The site on this target, a DUF7683 domain-containing protein from an unclassified Bradyrhizobium, posed a mixed chemical problem: acidic side chains lay among small and nonpolar ones, and a binder had to accommodate both across strands and loops. The starting design was an 85-residue minibinder that faced the site with its first and third helices. All structures and effects described here were computed, so a prediction rather than an assay decided each outcome.

Target sequence: MNAAHRLVGYDRQTELEKFEVAIPQRFLGEIRNVVRFDRDDPKATGCYQLTSEQARRIAGMVHRDRLPNGLDFFFEAYAANLDY

Starting binder: SIMSLTTLRAIVAEVPRRVVKKDESKFPEVAKELKALVEEVTDEHIAEAKKNGSDEEVEQLEKERQRLLDDIDLIYVVVVEELKQ

A model of the two together, with the target as the first chain:
């Protein structure tokens, strides 16, 4: 089983999720050039906070031209089920 | 004081990885403790959201609680598989 990945934005005030876009696994190789994953985390299961530039570069890979303001962006693994 | 959701998410992501790499046999106990922590912290945030009258935040917190619970099991499976490689 492999983790699914997402670009997710949490509201700076409430910390609740306000933005999410799935990131297909085929982009992980390119994302390794954008985000430095921990050496002991080769499948990127960690919770990686992004700079604004990193978030824009990842969003661009999936054709998201604009990101909402006021969010902290993360690159995260999450539980995805084939039946979801 | 109440633990932030950002801190909780970091713990959920990091602790399973550390436990499995050190001693996989301890993961069932650690997973139970992590799930209890997720419920405790999110219950505190839900109570605060209810106090502020925000039904929308309560609903979102319940959704995010379930996602965190599912993530604990996912991270275990992924890390165990990567250690076998």

In each round a script mutated the current lead, meaning the best binder so far, and the variant was compared with that lead.

Relative to the starting design, Leu5Ile made the binder a much poorer predicted binder of the target. Leu5, in the first helix, had packed against target Glu15 and formed a backbone hydrogen bond with it. Isoleucine kept the bond but lost the packing, and binder Glu64 lost its contacts with target Leu16 and Glu17. The two side chains differ only in where they branch, which suggested that this spot was sensitive to shape. Leucine stayed.

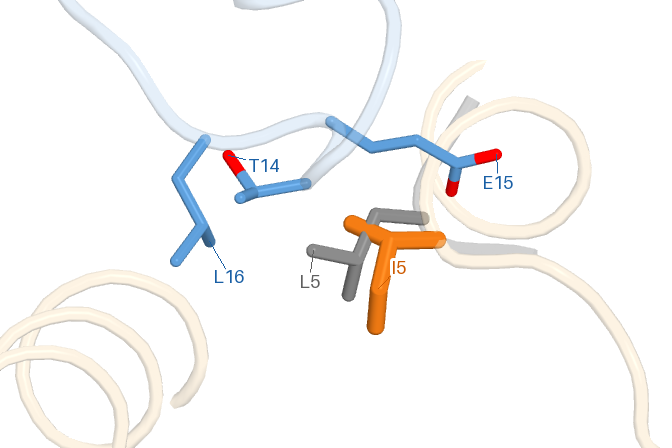
Leu5Ile beside target Thr14, Glu15 and Leu16, with the old side chain in gray, the new one in orange and target residues in blue. Throughout, dashed lines are the polar contacts of just the one model drawn; the text goes by what most predictions agree on, which may be fewer bonds.

When Ala13Pro and Lys21Arg were introduced together, the prediction was tighter binding. In the first helix, Ala13 had rested on target Gly46 and Cys47, whereas proline rested on Gly46 alone. Arg21 packed against target Asp40, replacing the lysine's hydrogen bond to that residue's backbone. A compact ring may have suited the surface at glycine, and arginine's broad cationic end the acidic loop, but neither mutation was tested alone. Both were carried forward.

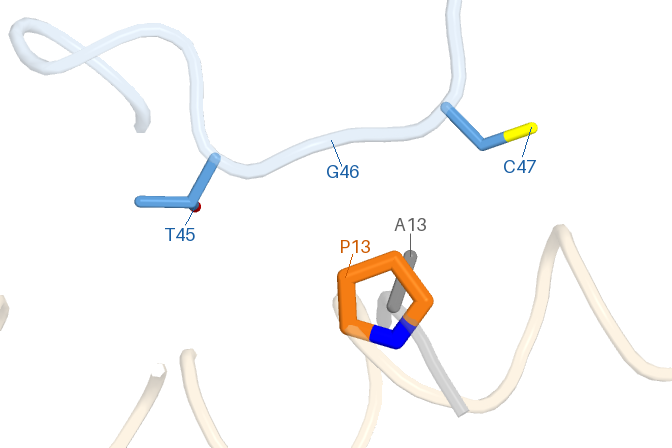
Ala13Pro beside target Thr45, Gly46 and Cys47.

The model estimated that Asp71Lys boosted binding. Asp71, in the third helix, had only grazed target Ala77, Tyr78 and Ala79. Lysine formed a salt bridge with target Glu76 and a hydrogen bond to the backbone of Ala77. The gain could have come from these bonds, or simply from removing a negative charge near an acidic strand. Lys71 joined the current lead.

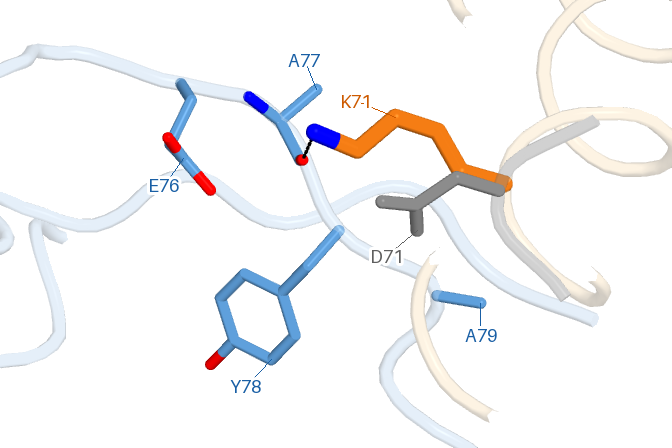
Asp71Lys beside target Glu76, Ala77, Tyr78 and Ala79.

Following Arg21Lys and Glu82Asn, predicted binding was reduced. Lys21 formed a salt bridge with target Asp40, where arginine had packed. Near the end of the third helix, Glu82 had lain against target Pro42, and the shorter asparagine only brushed Pro42 and Lys43. Binder Lys71 also lost its salt bridge. Lost packing may have outweighed the new ion pair, although the two mutations could not be separated. Neither was kept.

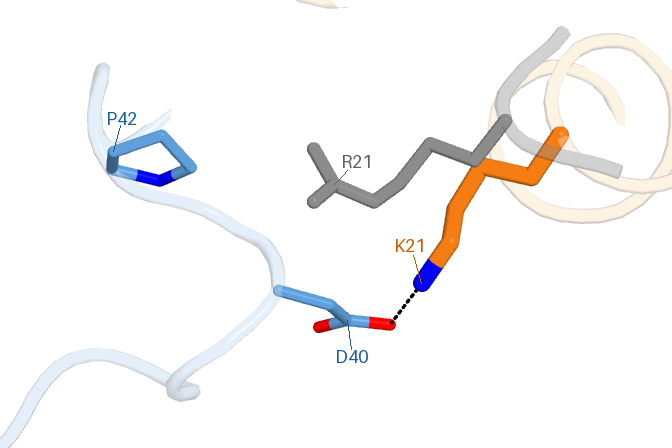
Arg21Lys beside target Asp40 and Pro42.

With Ser4Tyr and Leu74Tyr, the complex was expected to be less stable. Tyr4, in the loop before the first helix, packed on target Glu15, which serine had hardly reached. Tyr74 retained the leucine's packing on target Met1, Ala3, Tyr78 and Ala79, and added hydrogen bonds to the backbone of target Asn2, Ala3 and Ala4. These richer contacts did not explain the loss, and the pair was dropped.

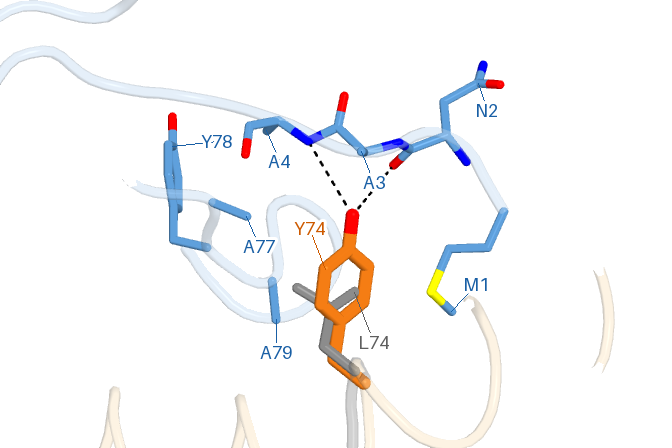
Leu74Tyr beside target Met1 through Ala4 and Ala77 through Ala79.

Introduced into the current lead, Arg17Lys and Lys71Leu produced essentially no net change in predicted binding. Arg17, in the first helix, had formed salt bridges with target Asp38, Asp40 and Asp41 and hydrogen bonds with Thr45 and the Asp40 backbone. Lysine engaged only Asp40. Leu71 gave up the lysine's polar bonds and packed on target Ala77. Unless the mutations offset each other, a simpler cation sufficed at 17 and the salt bridge at 71 was dispensable. The lead was unchanged.

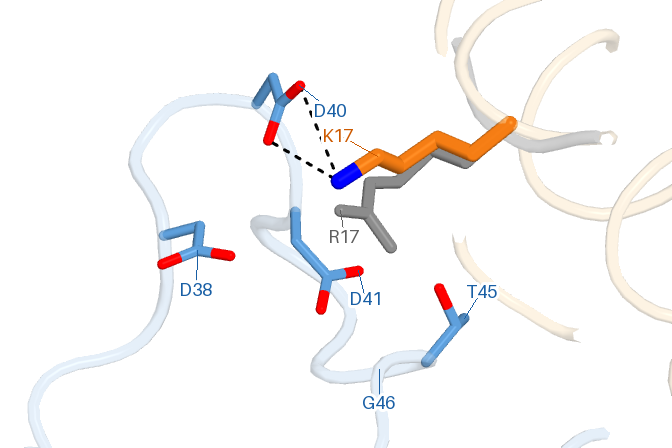
Arg17Lys beside target Asp38, Asp40, Asp41, Thr45 and Gly46.

Compared with the current lead, Asp70Gln gave a roughly equivalent predicted binder. Asp70, in the third helix, had packed on target Leu82, while glutamine made only glancing contact with target Met1 and Ala79. Neither the charge nor that packing appeared to matter much. Aspartate was retained.

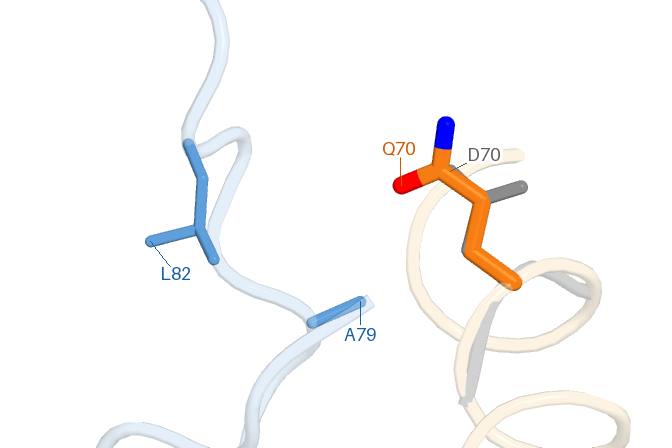
Asp70Gln beside target Ala79 and Leu82.

On introducing Asp70Leu, modelled binding held steady. Leucine likewise lost the contact with target Leu82 and merely skimmed Met1 and Ala79, and binder Lys71 lost its salt bridge. A nonpolar side chain might have suited these neighbors, but it apparently sat too far away to benefit. It was not adopted.

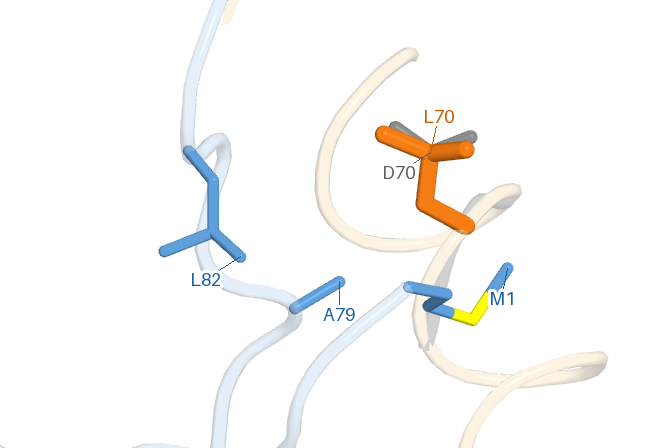
Asp70Leu beside target Met1, Ala79 and Leu82.

The model estimated that Glu57Asp did not appreciably change binding. Both acids packed on target Leu16 from the third helix, so shortening the side chain by a methylene seemed tolerable. Elsewhere, binder Glu64 replaced Gln60 in bonding to the backbone of target Glu17, and binder Arg17 lost its bridge to Asp38. Glu57 stayed.

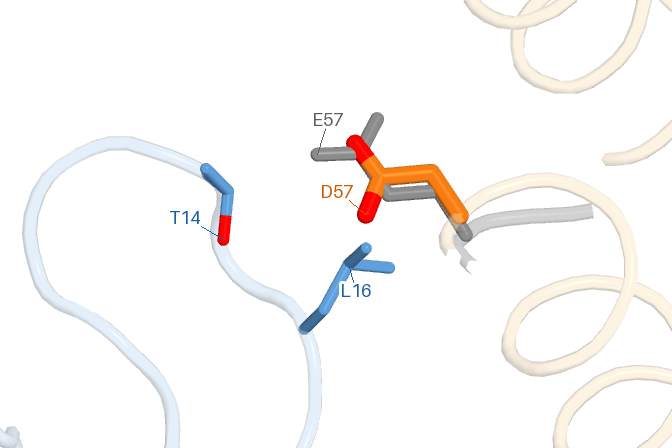
Glu57Asp beside target Thr14 and Leu16.

After Ser4Asp, predicted binding was essentially unaltered. Aspartate brought a negative charge close to target Glu15, with which serine had made little contact. The lack of a clear penalty suggested that this loop position was peripheral, perhaps with water screening the repulsion. The lead kept its serine.

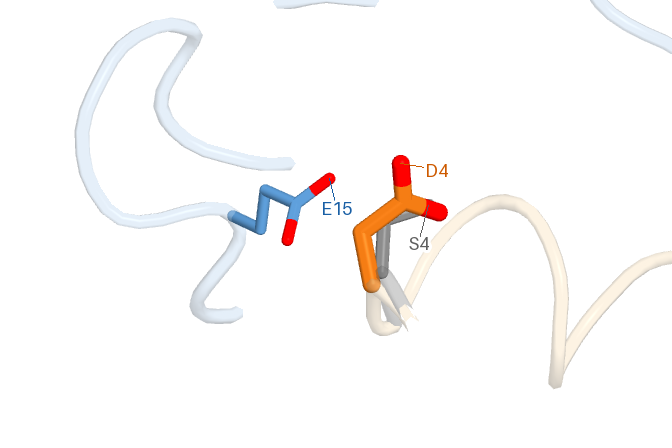
Ser4Asp beside target Glu15.

Once the binder acquired Ala10Pro and Arg17Asp, the modelled complex was less stable. Position 10 made only marginal contact with target Cys47 as either residue, though proline can strain a helix. Asp17 lost all of the arginine's bonds and placed a like charge near target Asp41. Binder Arg21 also lost its packing on Asp40, and Leu74 its packing on Met1 and Ala3. Reversing the charge opposite an acidic loop was a plausible cause, but the proline could have contributed. Both were discarded.

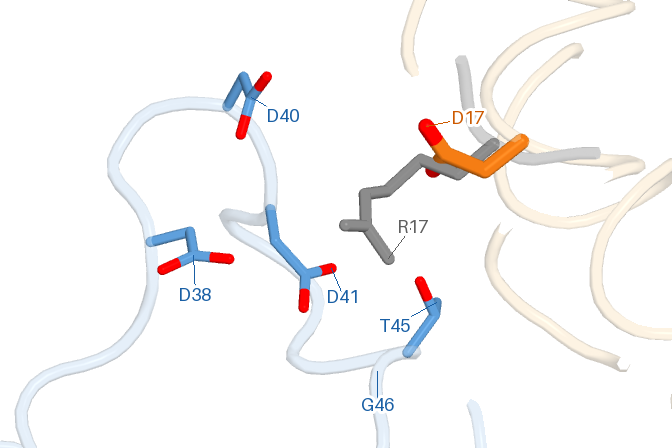
Arg17Asp beside target Asp38, Asp40, Asp41, Thr45 and Gly46.

Placed in the current lead, Leu5Phe and Glu82His produced a large loss in predicted binding. Phe5 preserved the backbone bond and packing with target Glu15, and His82 packed on target Lys43 as well as Pro42. Those contacts offered no explanation. The result agreed with a need for leucine's particular shape at 5, although histidine may have shared responsibility. The lead stood.

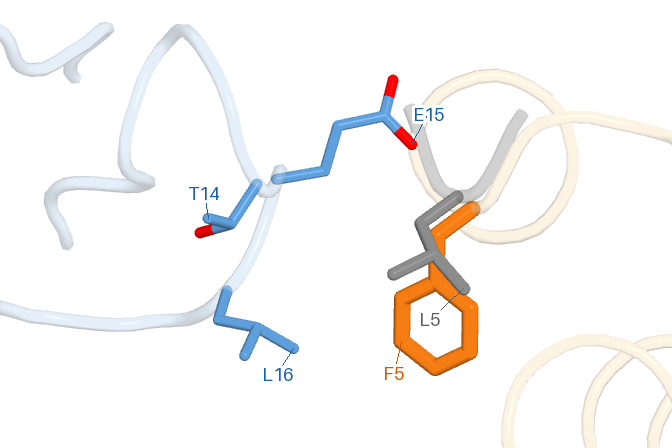
Leu5Phe beside target Thr14, Glu15 and Leu16.

Against the current lead, Val38Ile yielded a binder of about the same predicted strength. Position 38 lay in the binder's second helix, and neither residue made lasting contact with the target. A small nonpolar change away from the interface presumably had little to act on. Valine remained.

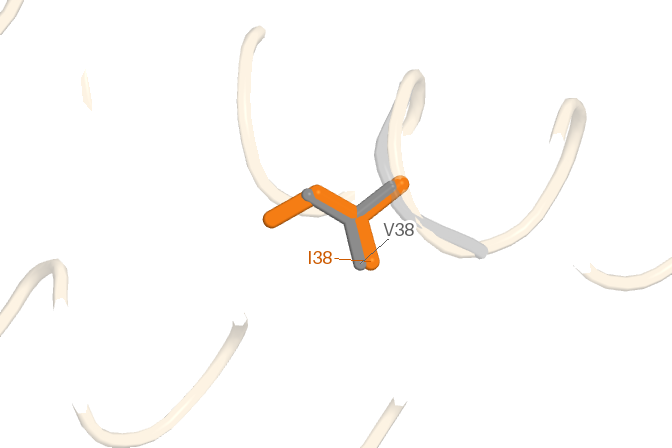
Val38Ile, with no target residue close enough to be drawn.

When Leu61Tyr was introduced, computed binding stayed about level. Tyrosine maintained the leucine's packing on target Leu16 from the third helix and added a hydrogen bond to the backbone of target Thr14. Binder Gln60 and Lys71 meanwhile lost polar contacts. Either side chain seemed able to cover Leu16, and the lead kept leucine.

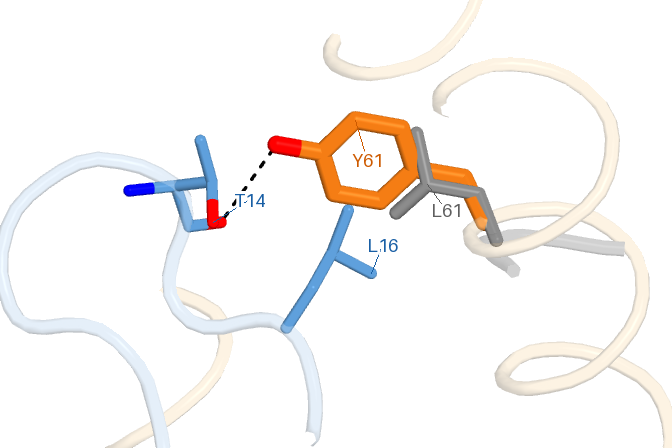
Leu61Tyr beside target Thr14 and Leu16.

The model estimated that Leu5Tyr with Pro13Tyr greatly diminished binding. Tyr5 still bonded to and packed on target Glu15. Tyr13 extended beyond target Gly46 to Cys47 and Glu76, hydrogen bonding with the latter. However, binder Arg9 lost its hydrogen bond to the Glu15 backbone, and Arg17 lost its bond to target Thr45. The bulky rings may have shifted the first helix, but their separate effects were unknown. Neither was kept.

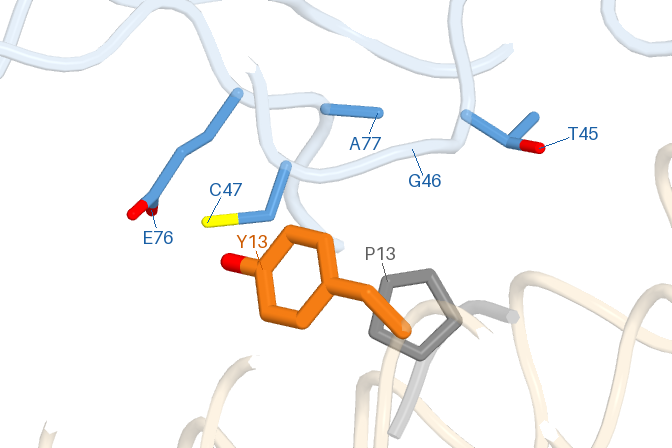
Pro13Tyr beside target Thr45, Gly46, Cys47, Glu76 and Ala77.

Following Asp70Glu and Lys71Gly, predicted binding was about the same. Glu70 left target Leu82 and only grazed Met1 and Ala79, while Gly71 had no consistent target contact. Since the lysine's bonds disappeared without evident cost, the earlier gain at 71 may have owed more to removing aspartate than to adding lysine. The lead did not change.

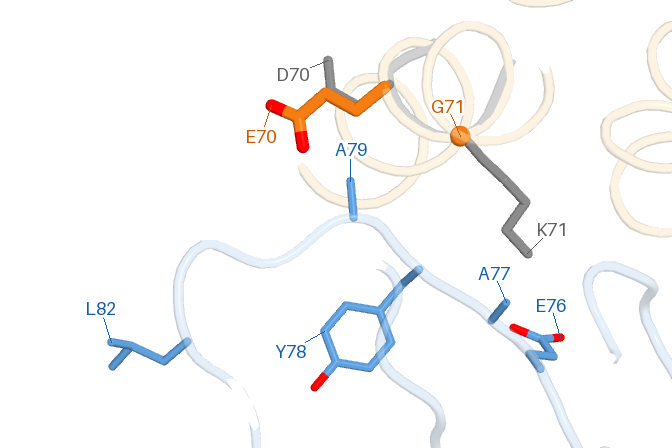
Asp70Glu and Lys71Gly beside target Glu76 through Ala79 and Leu82.

With Glu57Asp and Glu82Lys in the binder, the complex was predicted to be less stable. Asp57 still packed on target Leu16 and Lys82 on Pro42, but binder Ile75 lost contact with target Thr45 and Lys71 lost its salt bridge. Because Glu57Asp alone had been neutral, Glu82Lys was the likelier cause. Glutamate may have been better suited to the neighborhood of target Lys43, though it formed no salt bridge there. The pair was set aside.

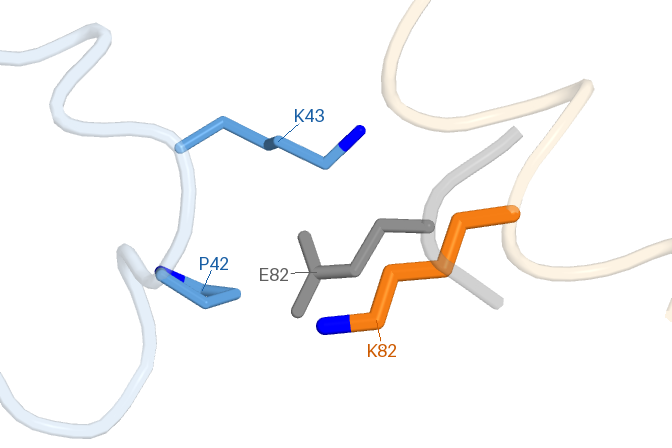
Glu82Lys beside target Pro42 and Lys43.

Added to the current lead, Arg9Lys and Leu61Lys produced a loss in predicted binding. Arg9, in the first helix, had packed on target Tyr10 and bonded to the Glu15 backbone. Lys9 left Glu15, packed on Tyr10 and Cys47, hydrogen bonded to Tyr10 and formed a salt bridge with target Glu76, which binder Lys71 no longer bridged. Lys61 abandoned target Leu16, and binder Leu5 lost its hold on Glu15. Release of this target loop probably outweighed the new bonds, and neither mutation was retained.

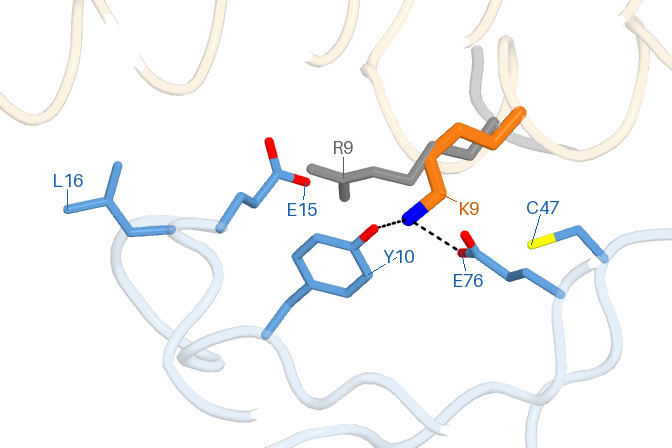
Arg9Lys beside target Tyr10, Glu15, Leu16, Cys47 and Glu76.

The best design overall came from the third round and carried Ala13Pro, Lys21Arg and Asp71Lys. Its interface was modelled with confidence, and its predicted binding was far better than that of the starting design.

Final binder: SIMSLTTLRAIVPEVPRRVVRKDESKFPEVAKELKALVEEVTDEHIAEAKKNGSDEEVEQLEKERQRLLDKIDLIYVVVVEELKQ

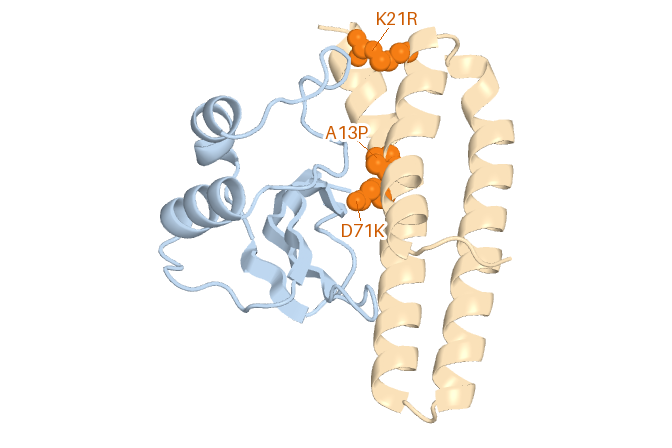
The final complex, with the target in pale blue, the binder in pale orange and side chains that differ from the start as orange spheres.

The predictions favored a binder that held the target's Glu15 and Leu16 loop with Leu5, Arg9 and a sizeable, largely nonpolar side chain at 61. Every variant lacking Leu5 fared far worse, although only isoleucine was tested alone. They also favored Pro13 against target Gly46, paired with Arg21 against Asp40, and a cation at 17 facing the target's aspartate cluster. Along the third helix, the preferred design had Leu74 on the patch around target Ala3 and Tyr78, and Glu82 on Pro42, though the evidence for both came from paired mutations.

At binder position 71 the predictions favored lysine over aspartate, with leucine and glycine tolerated in combinations. Binder positions 4, 38, 57 and 70 accepted the single changes tried without benefit. The changes to avoid, on these predictions, were replacing Leu5, putting aspartate at 71 and probably at 17, reversing the charge at 82, and adding bulky rings merely to gain contacts.